# Substitutions in a minibinder against a VLRF1 domain protein

The target was the Actinobacteria/chloroflexi VLRF1 release factor domain-containing protein from Chloroflexota.

Target sequence: MLVSSRRRLDRLKVLRLLDALEATSGSATSLYMPPGVPVPEIEKTLDIASVGEEVLTDVYKWVSRSTTGAVLFWGEQGKYLVLPPFPITEKLFCSGYDVEPLRSLLQREYVVGLILLRLGAYAIGVFRGEKLLSSKVGTGHIHSRHRKGGSSQRRFERGREKQVESFFGRVCSRVRERLEPYLGQLDYVVYGGERYTLLAFRKQCEFLGAIDDRTLRSSVNVREPRQATLEAAIGQVWSSEVIQWQV

Starting binder sequence: MKREEKKEIYEALQELQKELDKKGGFVSDYKDFYDYVYDAVDNGTLPAKELLRLVKKAIEELKK

Predicted structure:
């Protein structure tokens, strides 16, 4: 068992890691893999890098699991797999610690839409890099599900369903208001909040079709959509998973 | 669990990801299922054939 650590690192910590790798000497390989690379192709890519058998399976796991792809830095001075915040777009095989494509990705001023949602609360933001450009936060009333059976339960459930539908309509309107002016600039959209609520909302809001092509497939973990949590969540959006093996 | 068995399970999980994408779903919507399977592979708590069957069943349920 050779997996030494897995950490979630913020953008600046990853940039410092890249600076440190770039400063080392010695032989190394850098592999950039776009998302969705099939497992057999991952194996071929790793054979080229001469990754040792004892770690191959672990690398397959992390690369196959990533929705943004991965960057492998493999050398005597450091062995890292980075799962970036935004998609790797080109497959690259490079001699040495070629950190520049990942550094450029992390330093690019992407325009990001962030939609946080739970039943009864939402927060919507547009960011350039980590700087907030526009936001909207709001709430809505949804009856709790505390009621027990009986003839009135069906009527209560239908009323609650209408409250949910109305709330999603309002959220959809707010999302359109905040994101539509940025459609020409918007690079990525990220969702956060309660999983089943997000799924139901995405099925109801037709506007989301306009941003579907740039929506990331994973979400940030946020419990309460508010202004403060919206501003904090962009840091999560920009973070990377970093797996490190002992050298 | 053997390396080839783990790879087969990971391939099936990627197929599940593709099916979720076709339906407009996200891997994060299935996090508990993905975590369960990955943990079982890591800890060797279930046979590979059984894990593969569970993943393929999830794919079939998603397709209907």
């Amino acid at each position: 068992m050779l997996v030494s650590s897995r950490r979630r690192l913020d953008r600046l910590k990853v940039l410092r890691l890249l600076d440190a790798l770039e400063a080392t000497s010695g032989s190394a390989t850098s592999l950039y893999m776009p998302p969705g690379v099939p497992v057999p192709e991952i194996e071929k890519t790793l054979d080229i890098a001469s990754v040792g058998e004892e770690v191959l399976t672990d690398v397959y796991k992390w690369v196959s699991r990533s929705t943004t792809g991965a960057v492998l830095f493999w050398g005597e001075q450091g062995k890292y797999l980075v799962l970036p915040p935004f998609p790797i777009t080109e497959k690259l095989f490079c001699s040495g610690y070629d950190v520049e494509p990942l550094r450029s990705l992390l330093q690019r001023e992407y325009v990001v839409g962030l939609i946080l949602l739970r039943l009864g609360a939402y927060a919507i933001g547009v960011f350039r890099g980590e700087k907030l450009l526009s936001s909207k936060v709001g709430t809505g009333h949804i009856h709790s599900r505390h009621r027990k059976g009986g003839s009135s339960q069906r009527r209560f459930e239908r009323g609650r369903e209408k409250q949910v539908e109305s709330f999603f309509g309002r959220v959809c309107s707010r999302v359109r208001e905040r994101l539509e002016p940025y459609l020409g600039q918007l690079d990525y959209v990220v969702y956060g909040g309660e999983r089943y609520t997000l799924l139901a909302f995405r099925k109801q809001c037709e506007f989301l079709g306009a941003i579907d092509d740039r929506t990331l497939r994973s979400s940030v973990n946020v419990r309460e959509p508010r202004q403060a949590t919206l501003e904090a969540a962009i840091g999560q959006v920009w973070s990377s998973e970093v797996i490190q093996w002992q050298v | 669990m053997k390396r080839e068995e783990k790879k087969e399970i990971y391939e099936a999980l990627q197929e599940l990801q593709k099916e979720l994408d076709k339906k407009g779903g996200f891997v994060s919507d299935y996090k508990d299922f993905y975590d369960y399977v990955y943990d079982a592979v890591d800890n060797g708590t279930l046979p590979a054939k059984e894990l593969l069957r569970l993943v393929k069943k999830a794919i079939e349920e998603l397709k209907k």

All structures and binding outcomes described here came from computation, not from experiment.

## Step 1: Y10H

In the starting design, the first reference, Y10 of binder helix 1 packed against target Y60 and K61. Histidine was predicted to diminish binding greatly. The variant could not be placed reliably on the target, perhaps because the smaller, more polar ring covered this patch poorly.

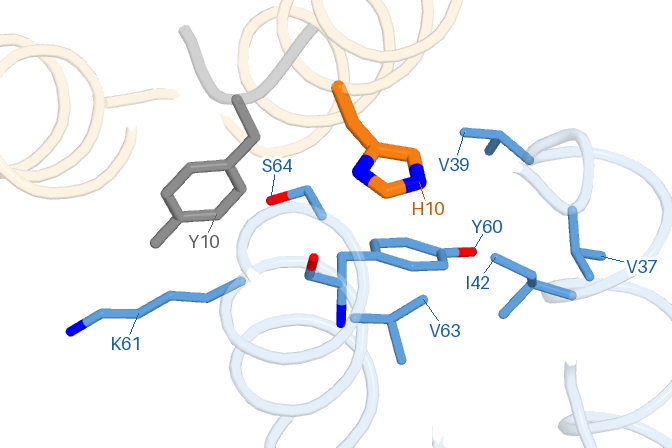
Y10H near target Y60, K61 and S64, with the old side chain gray, the new one orange and target residues blue. Only one of the repeated predictions is pictured each time, with dashes for its possible hydrogen bonds; only those that persist from model to model count as bonds in the text.

## Step 2: D21N and Y38H

Binder D21, in helix 1, formed a salt bridge with target R217, while Y38, in binder helix 2, rested on target K61 and R65. Together the substitutions were predicted to boost binding, and both entered the reference.

N21 only grazed target R217, whereas H38 kept both packing partners and added a hydrogen bond to target R65. Elsewhere, binder Q17 gained a hydrogen bond to the backbone of target S66, binder D29 a salt bridge with target R195, and binder Y34 packing against target R65. These gains plausibly outweighed the lost salt bridge, although neither substitution could be credited alone.

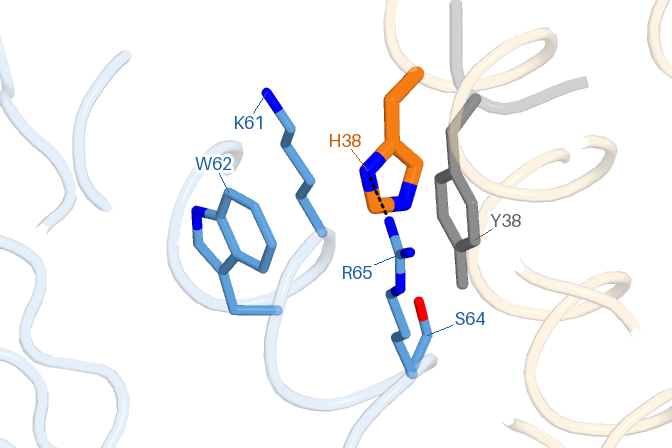
Y38H beside target K61, W62, S64 and R65.

## Step 3: L13S

L13, in binder helix 1, made only marginal contact with target S64. Serine was predicted to be severely damaging. That marginal contact persisted, but the binder shifted, and its V27 lost both packing on target T67 and a backbone hydrogen bond with target R217. Leucine's particular shape may have held the binder's helices in position.

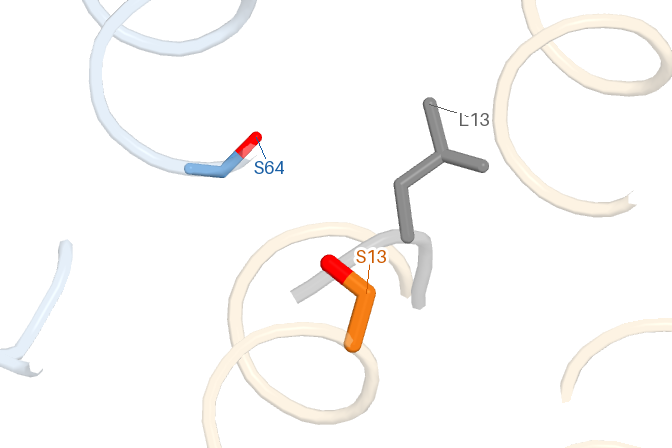
L13S next to target S64.

## Step 4: L20I

Binder L20, late in helix 1, had no persistent target contact. Its replacement by isoleucine was expected to reduce affinity. I20 found no steady partner either, so contacts did not explain the result. Isoleucine branches close to the backbone and may have suited the helix less well.

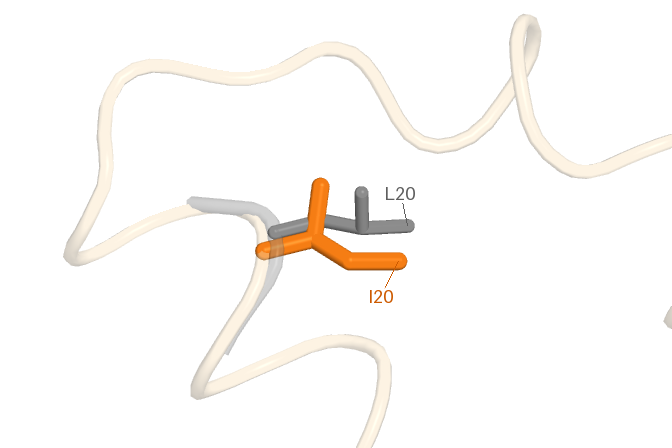
L20I, with no target residue near enough to be drawn.

## Step 5: V27D

At the start of binder helix 2, V27 packed against target T67 and shared a backbone-to-backbone hydrogen bond with target R217. Aspartate was predicted to diminish binding sharply, and no dependable bound arrangement emerged. Partly burying a charge in place of a nonpolar side chain was probably costly.

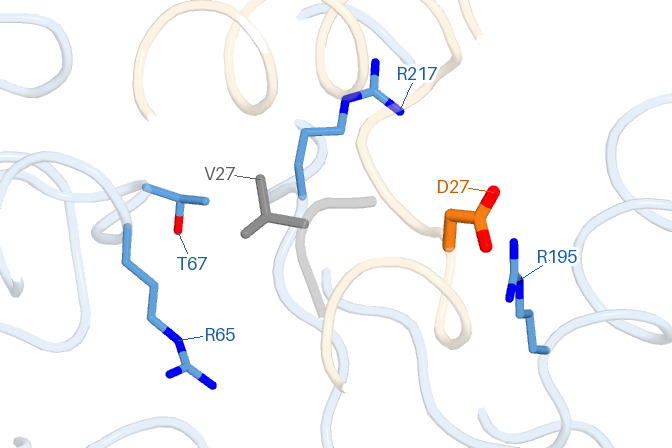
V27D laid onto the reference pose, with target R65, T67, R195 and R217.

## Step 6: Q17L and G24Y

Binder Q17, in helix 1, hydrogen-bonded to the backbone of target S66, and the backbone of G24, in the binder's loop, bonded to target R217. The pair was predicted to be highly damaging, leaving the binder's placement uncertain. Leucine lacks glutamine's hydrogen-bonding amide, and tyrosine restricts backbone angles more than glycine does. Either could have been responsible.

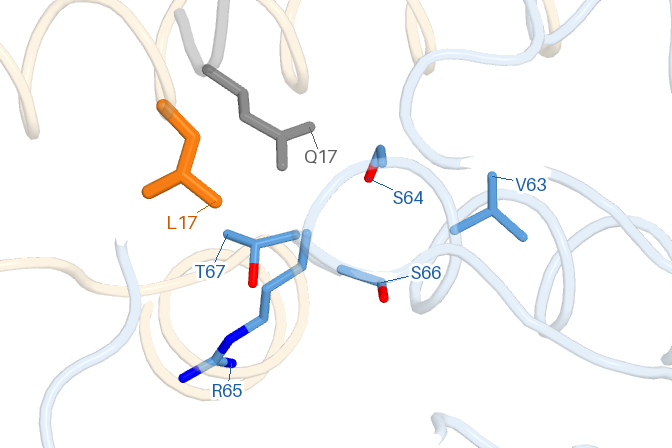
Q17L laid onto the reference pose, near target S64, R65, S66 and T67.

## Step 7: S28D

S28, in binder helix 2, lay against target S218 and made hydrogen bonds with target S219, including its backbone. Aspartate was expected to reduce affinity. D28 kept the bonds to target S219 and added a backbone hydrogen bond to target R195, but no longer packed on target S218. Binder D29 also lost its packing and salt bridge with target R195, suggesting that an adjacent carboxylate disturbed that pairing.

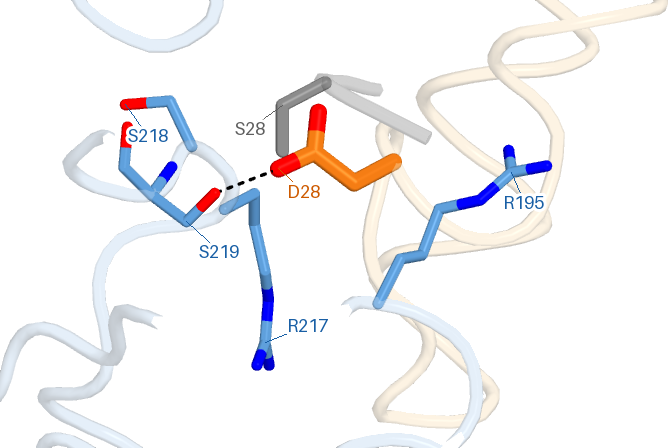
S28D among target R195, R217, S218 and S219.

## Step 8: E4S and L13K

In binder helix 1, E4 sat near the like-charged target E43, and L13 brushed target S64. This combination was predicted to diminish binding greatly and gave no well-defined complex. Any relief of charge repulsion was apparently outweighed. Step 3 pointed to the loss of leucine as the likelier cause, though E4S was not tested alone.

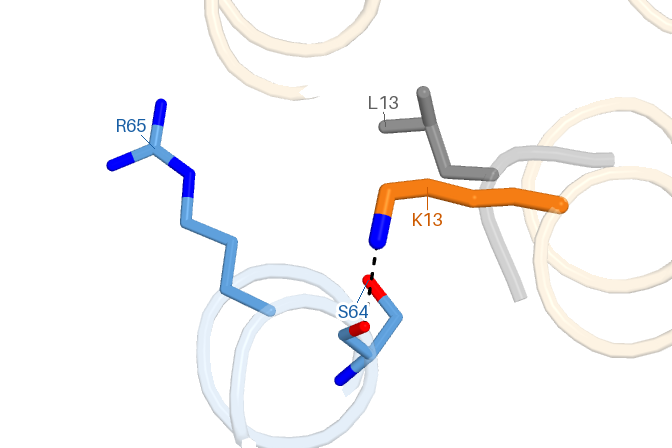
L13K near target S64 and R65.

## Step 9: K31P

Binder K31, in helix 2, placed its positive charge close to target R65. Proline was predicted to be very damaging, and the model settled on no trustworthy pose. Although it removed the like charge, proline cannot donate a backbone hydrogen bond and probably distorted the helix.

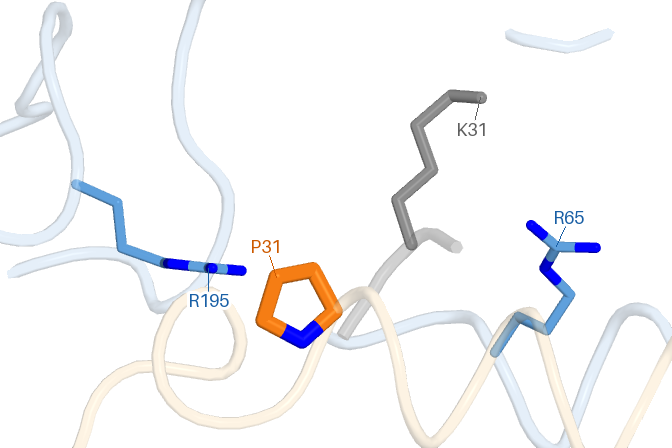
K31P with target R65 and R195.

## Step 10: K6L and Y34W

K6, in binder helix 1, packed against target T57, and Y34, in binder helix 2, against target R65. The double substitution was expected to reduce affinity.

Both new residues kept those partners and gained others: L6 reached target Y60, and W34 reached target S64. However, binder Q17 lost its hydrogen bond to target S66, binder H38 its packing on target R65, and binder D42 its salt bridge with target K61. The added packing apparently did not repay those losses.

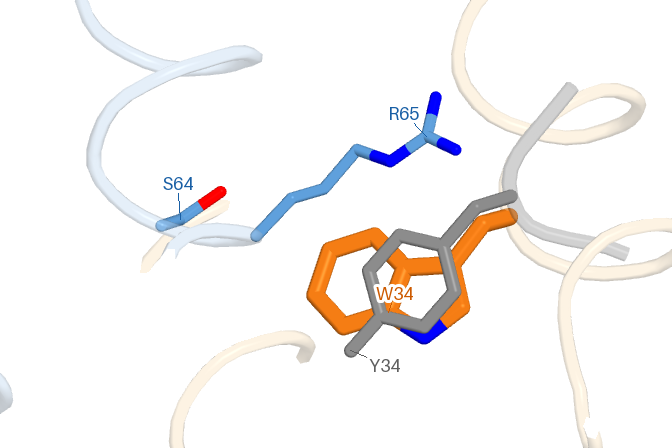
Y34W beside target S64 and R65.

## Step 11: Q14R

Binder Q14, midway along helix 1, hydrogen-bonded to the backbone of target V37 and V39 and rested on target S64. Arginine was predicted to diminish binding severely, with no reliable docking position. Glutamine both donates and accepts hydrogen bonds, whereas the longer arginine side chain only donates, a likely mismatch for this stretch of backbone.

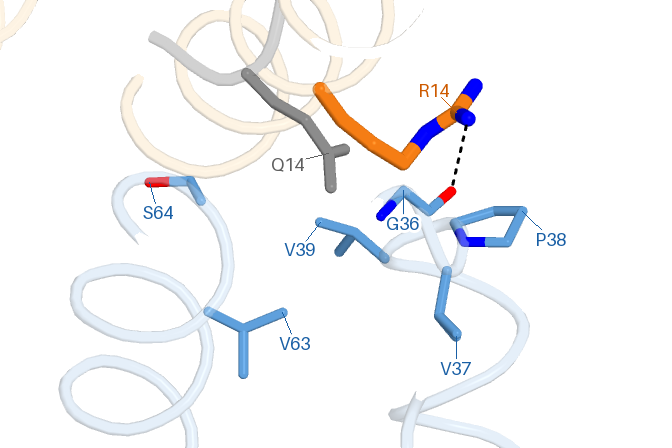
Q14R near target V37, P38, V39 and S64.

## Step 12: K6L

Binder K6, which lay against target T57, was now changed to leucine alone. This was predicted to be strongly damaging, and the bound arrangement was unresolved. Lysine's flexibility or charge may have suited this site. Because step 10 fared less badly, W34 seemed to have partly compensated for L6 there.

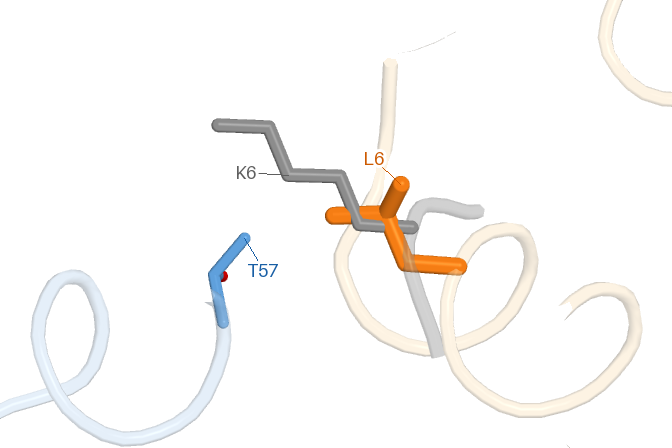
K6L next to target T57.

## Step 13: E11M

E11, in binder helix 1, packed against target V39 and P40. Methionine was expected to enhance affinity greatly, and it joined N21 and H38 in the reference. M11 touched the same residues, so the likely gain lay in chemistry. Valine and proline offer a carboxylate no charge partner, whereas a flexible, nonpolar side chain can cover them without the cost of stripping water from a charge.

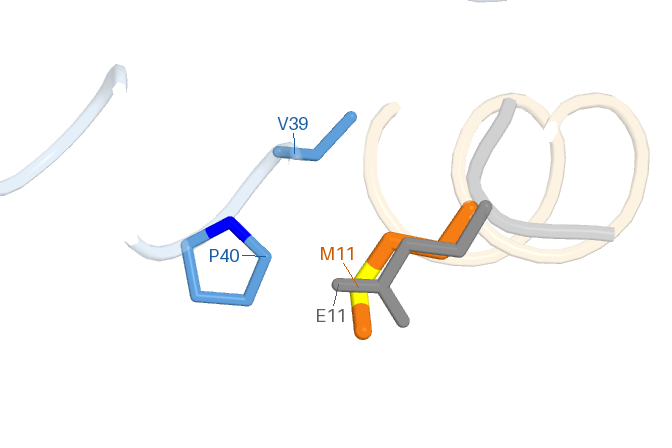
E11M beside target V39 and P40.

## Step 14: G24A and Y34H

The backbone of binder loop residue G24 bonded to target R217, while binder Y34 leaned on target R65. Changing both was predicted to diminish binding substantially.

A24 had no lasting contact, and H34 only skimmed target S64 and R65. Binder N21 gained a hydrogen bond to target R217, but binder F26 lost its packing there, and binder Q17 its bond to target S66. A stiffer loop, the loss of tyrosine, or both may have loosened this region.

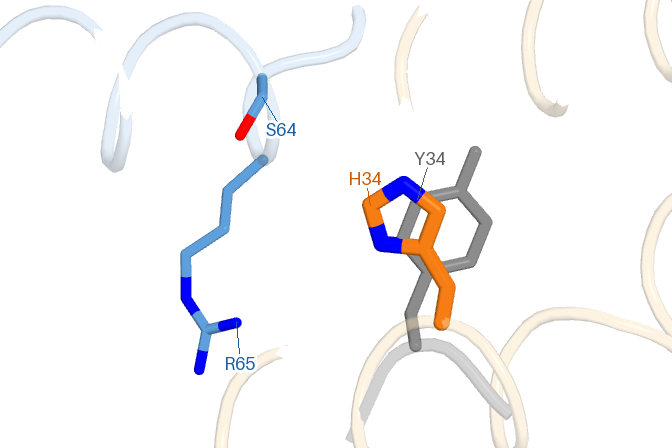
Y34H with target S64 and R65, the reference binder laid onto the new pose.

## Step 15: L13Q and G25D

Binder L13, in helix 1, lightly touched target S64, as binder loop residue G25 did target R217. These substitutions were expected to reduce affinity sharply.

Q13 had no steady partner, and D25 just reached target L199. Despite gains elsewhere, the hydrogen bonds from binder Q17 and G24 disappeared, along with binder F26's packing on target T215. The loop had probably moved, but either substitution could have caused that.

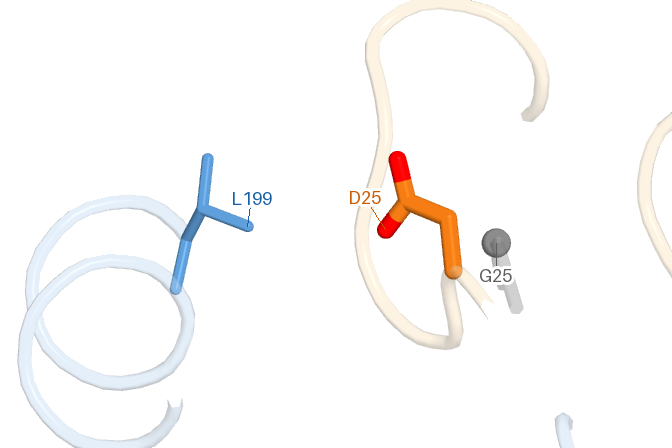
G25D near target L199.

## Step 16: K6Q and Y34E

Binder K6 and Y34, one on each helix, rested on target T57 and R65, respectively. Their joint replacement was predicted to be highly damaging.

Q6 still packed on target T57, while E34 left target R65 for a salt bridge with target R217. Binder G24 and F26 lost their contacts with that arginine, and binder Q17 its bond to target S66. The new charge may have drawn target R217 away from the loop, although K6Q could also have contributed.

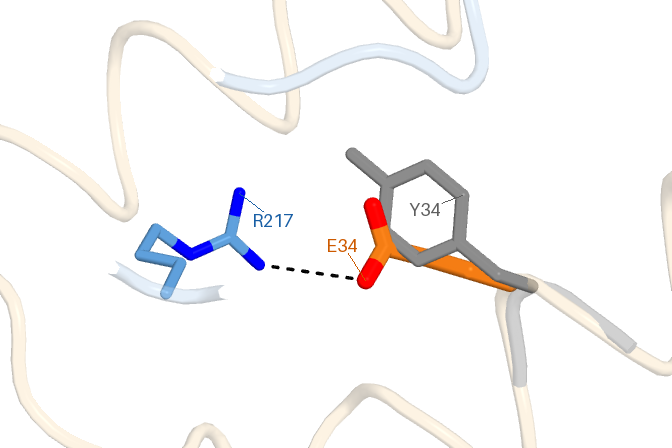
Y34E with target R217, the reference binder laid onto the new pose.

## Step 17: L13M

Binder L13, at the fringe of target S64, was exchanged for another nonpolar residue, methionine. The change was predicted to diminish binding greatly. M13 still grazed target S64, but binder F26 and V27 lost their packing on target R217 and T67 and met target L198 and L199 instead. Hydrophobicity alone thus seemed insufficient, consistent with a structural role for leucine's branched shape.

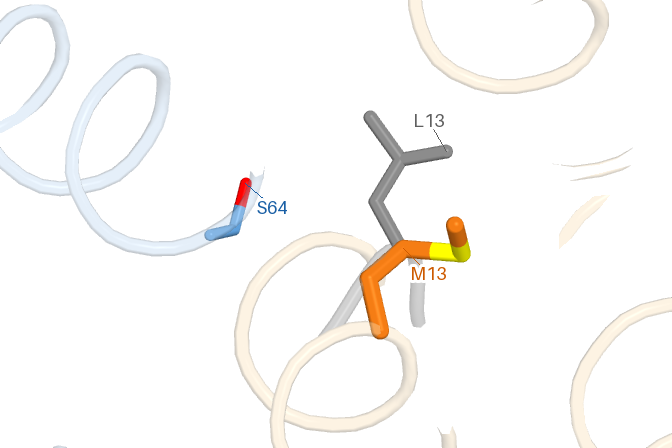
L13M next to target S64.

## The final design and what the predictions favored

The best design came from step 13 and carried E11M, D21N and Y38H. Together these were predicted to boost binding greatly over the start, with a confidently modelled interface.

Final binder sequence: MKREEKKEIYMALQELQKELNKKGGFVSDYKDFYDYVHDAVDNGTLPAKELLRLVKKAIEELKK

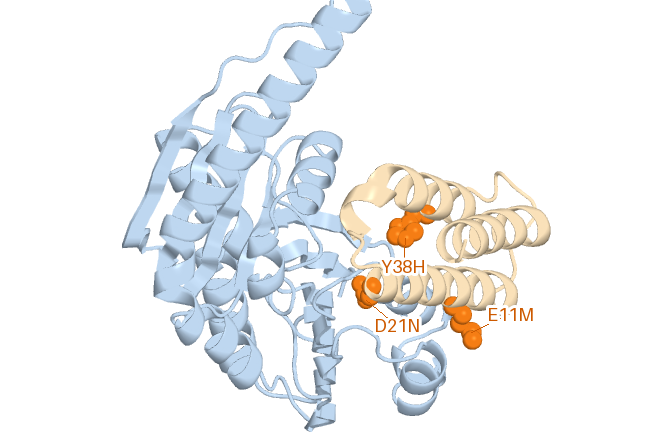
The final complex, with the target pale blue, the binder pale orange and the side chains from E11M, D21N and Y38H as orange spheres.

Along binder helix 1, the predictions favored nonpolar methionine at position 11 against target V39 and P40, and tyrosine at 10 against target Y60 and K61. Glutamines at binder positions 14 and 17 supplied hydrogen bonds to the target's backbone. Lysine was preferred at 6, while binder R3 and K7, never varied, formed salt bridges with target E43.

Around the binder's loop, the favored arrangement kept glycines at 24 and 25, nonpolar V27 on target T67, and small, polar S28 at target S218 and S219. Binder F26, also never varied, packed on target Y191, R202, T215 and R217. On binder helix 2, the rings of Y34 and H38 met target R65, while acidic binder residues D35 and D42 paired with target R65 and K61, respectively.

The predictions disfavored aspartate at binder positions 27 and 28, arginine at 14, proline at 31, and every tested replacement of L13 or L20, even though these leucines had little target contact. New contacts generally did not help when they displaced the binder's hydrogen bond to target S66 or its loop contacts with target R217.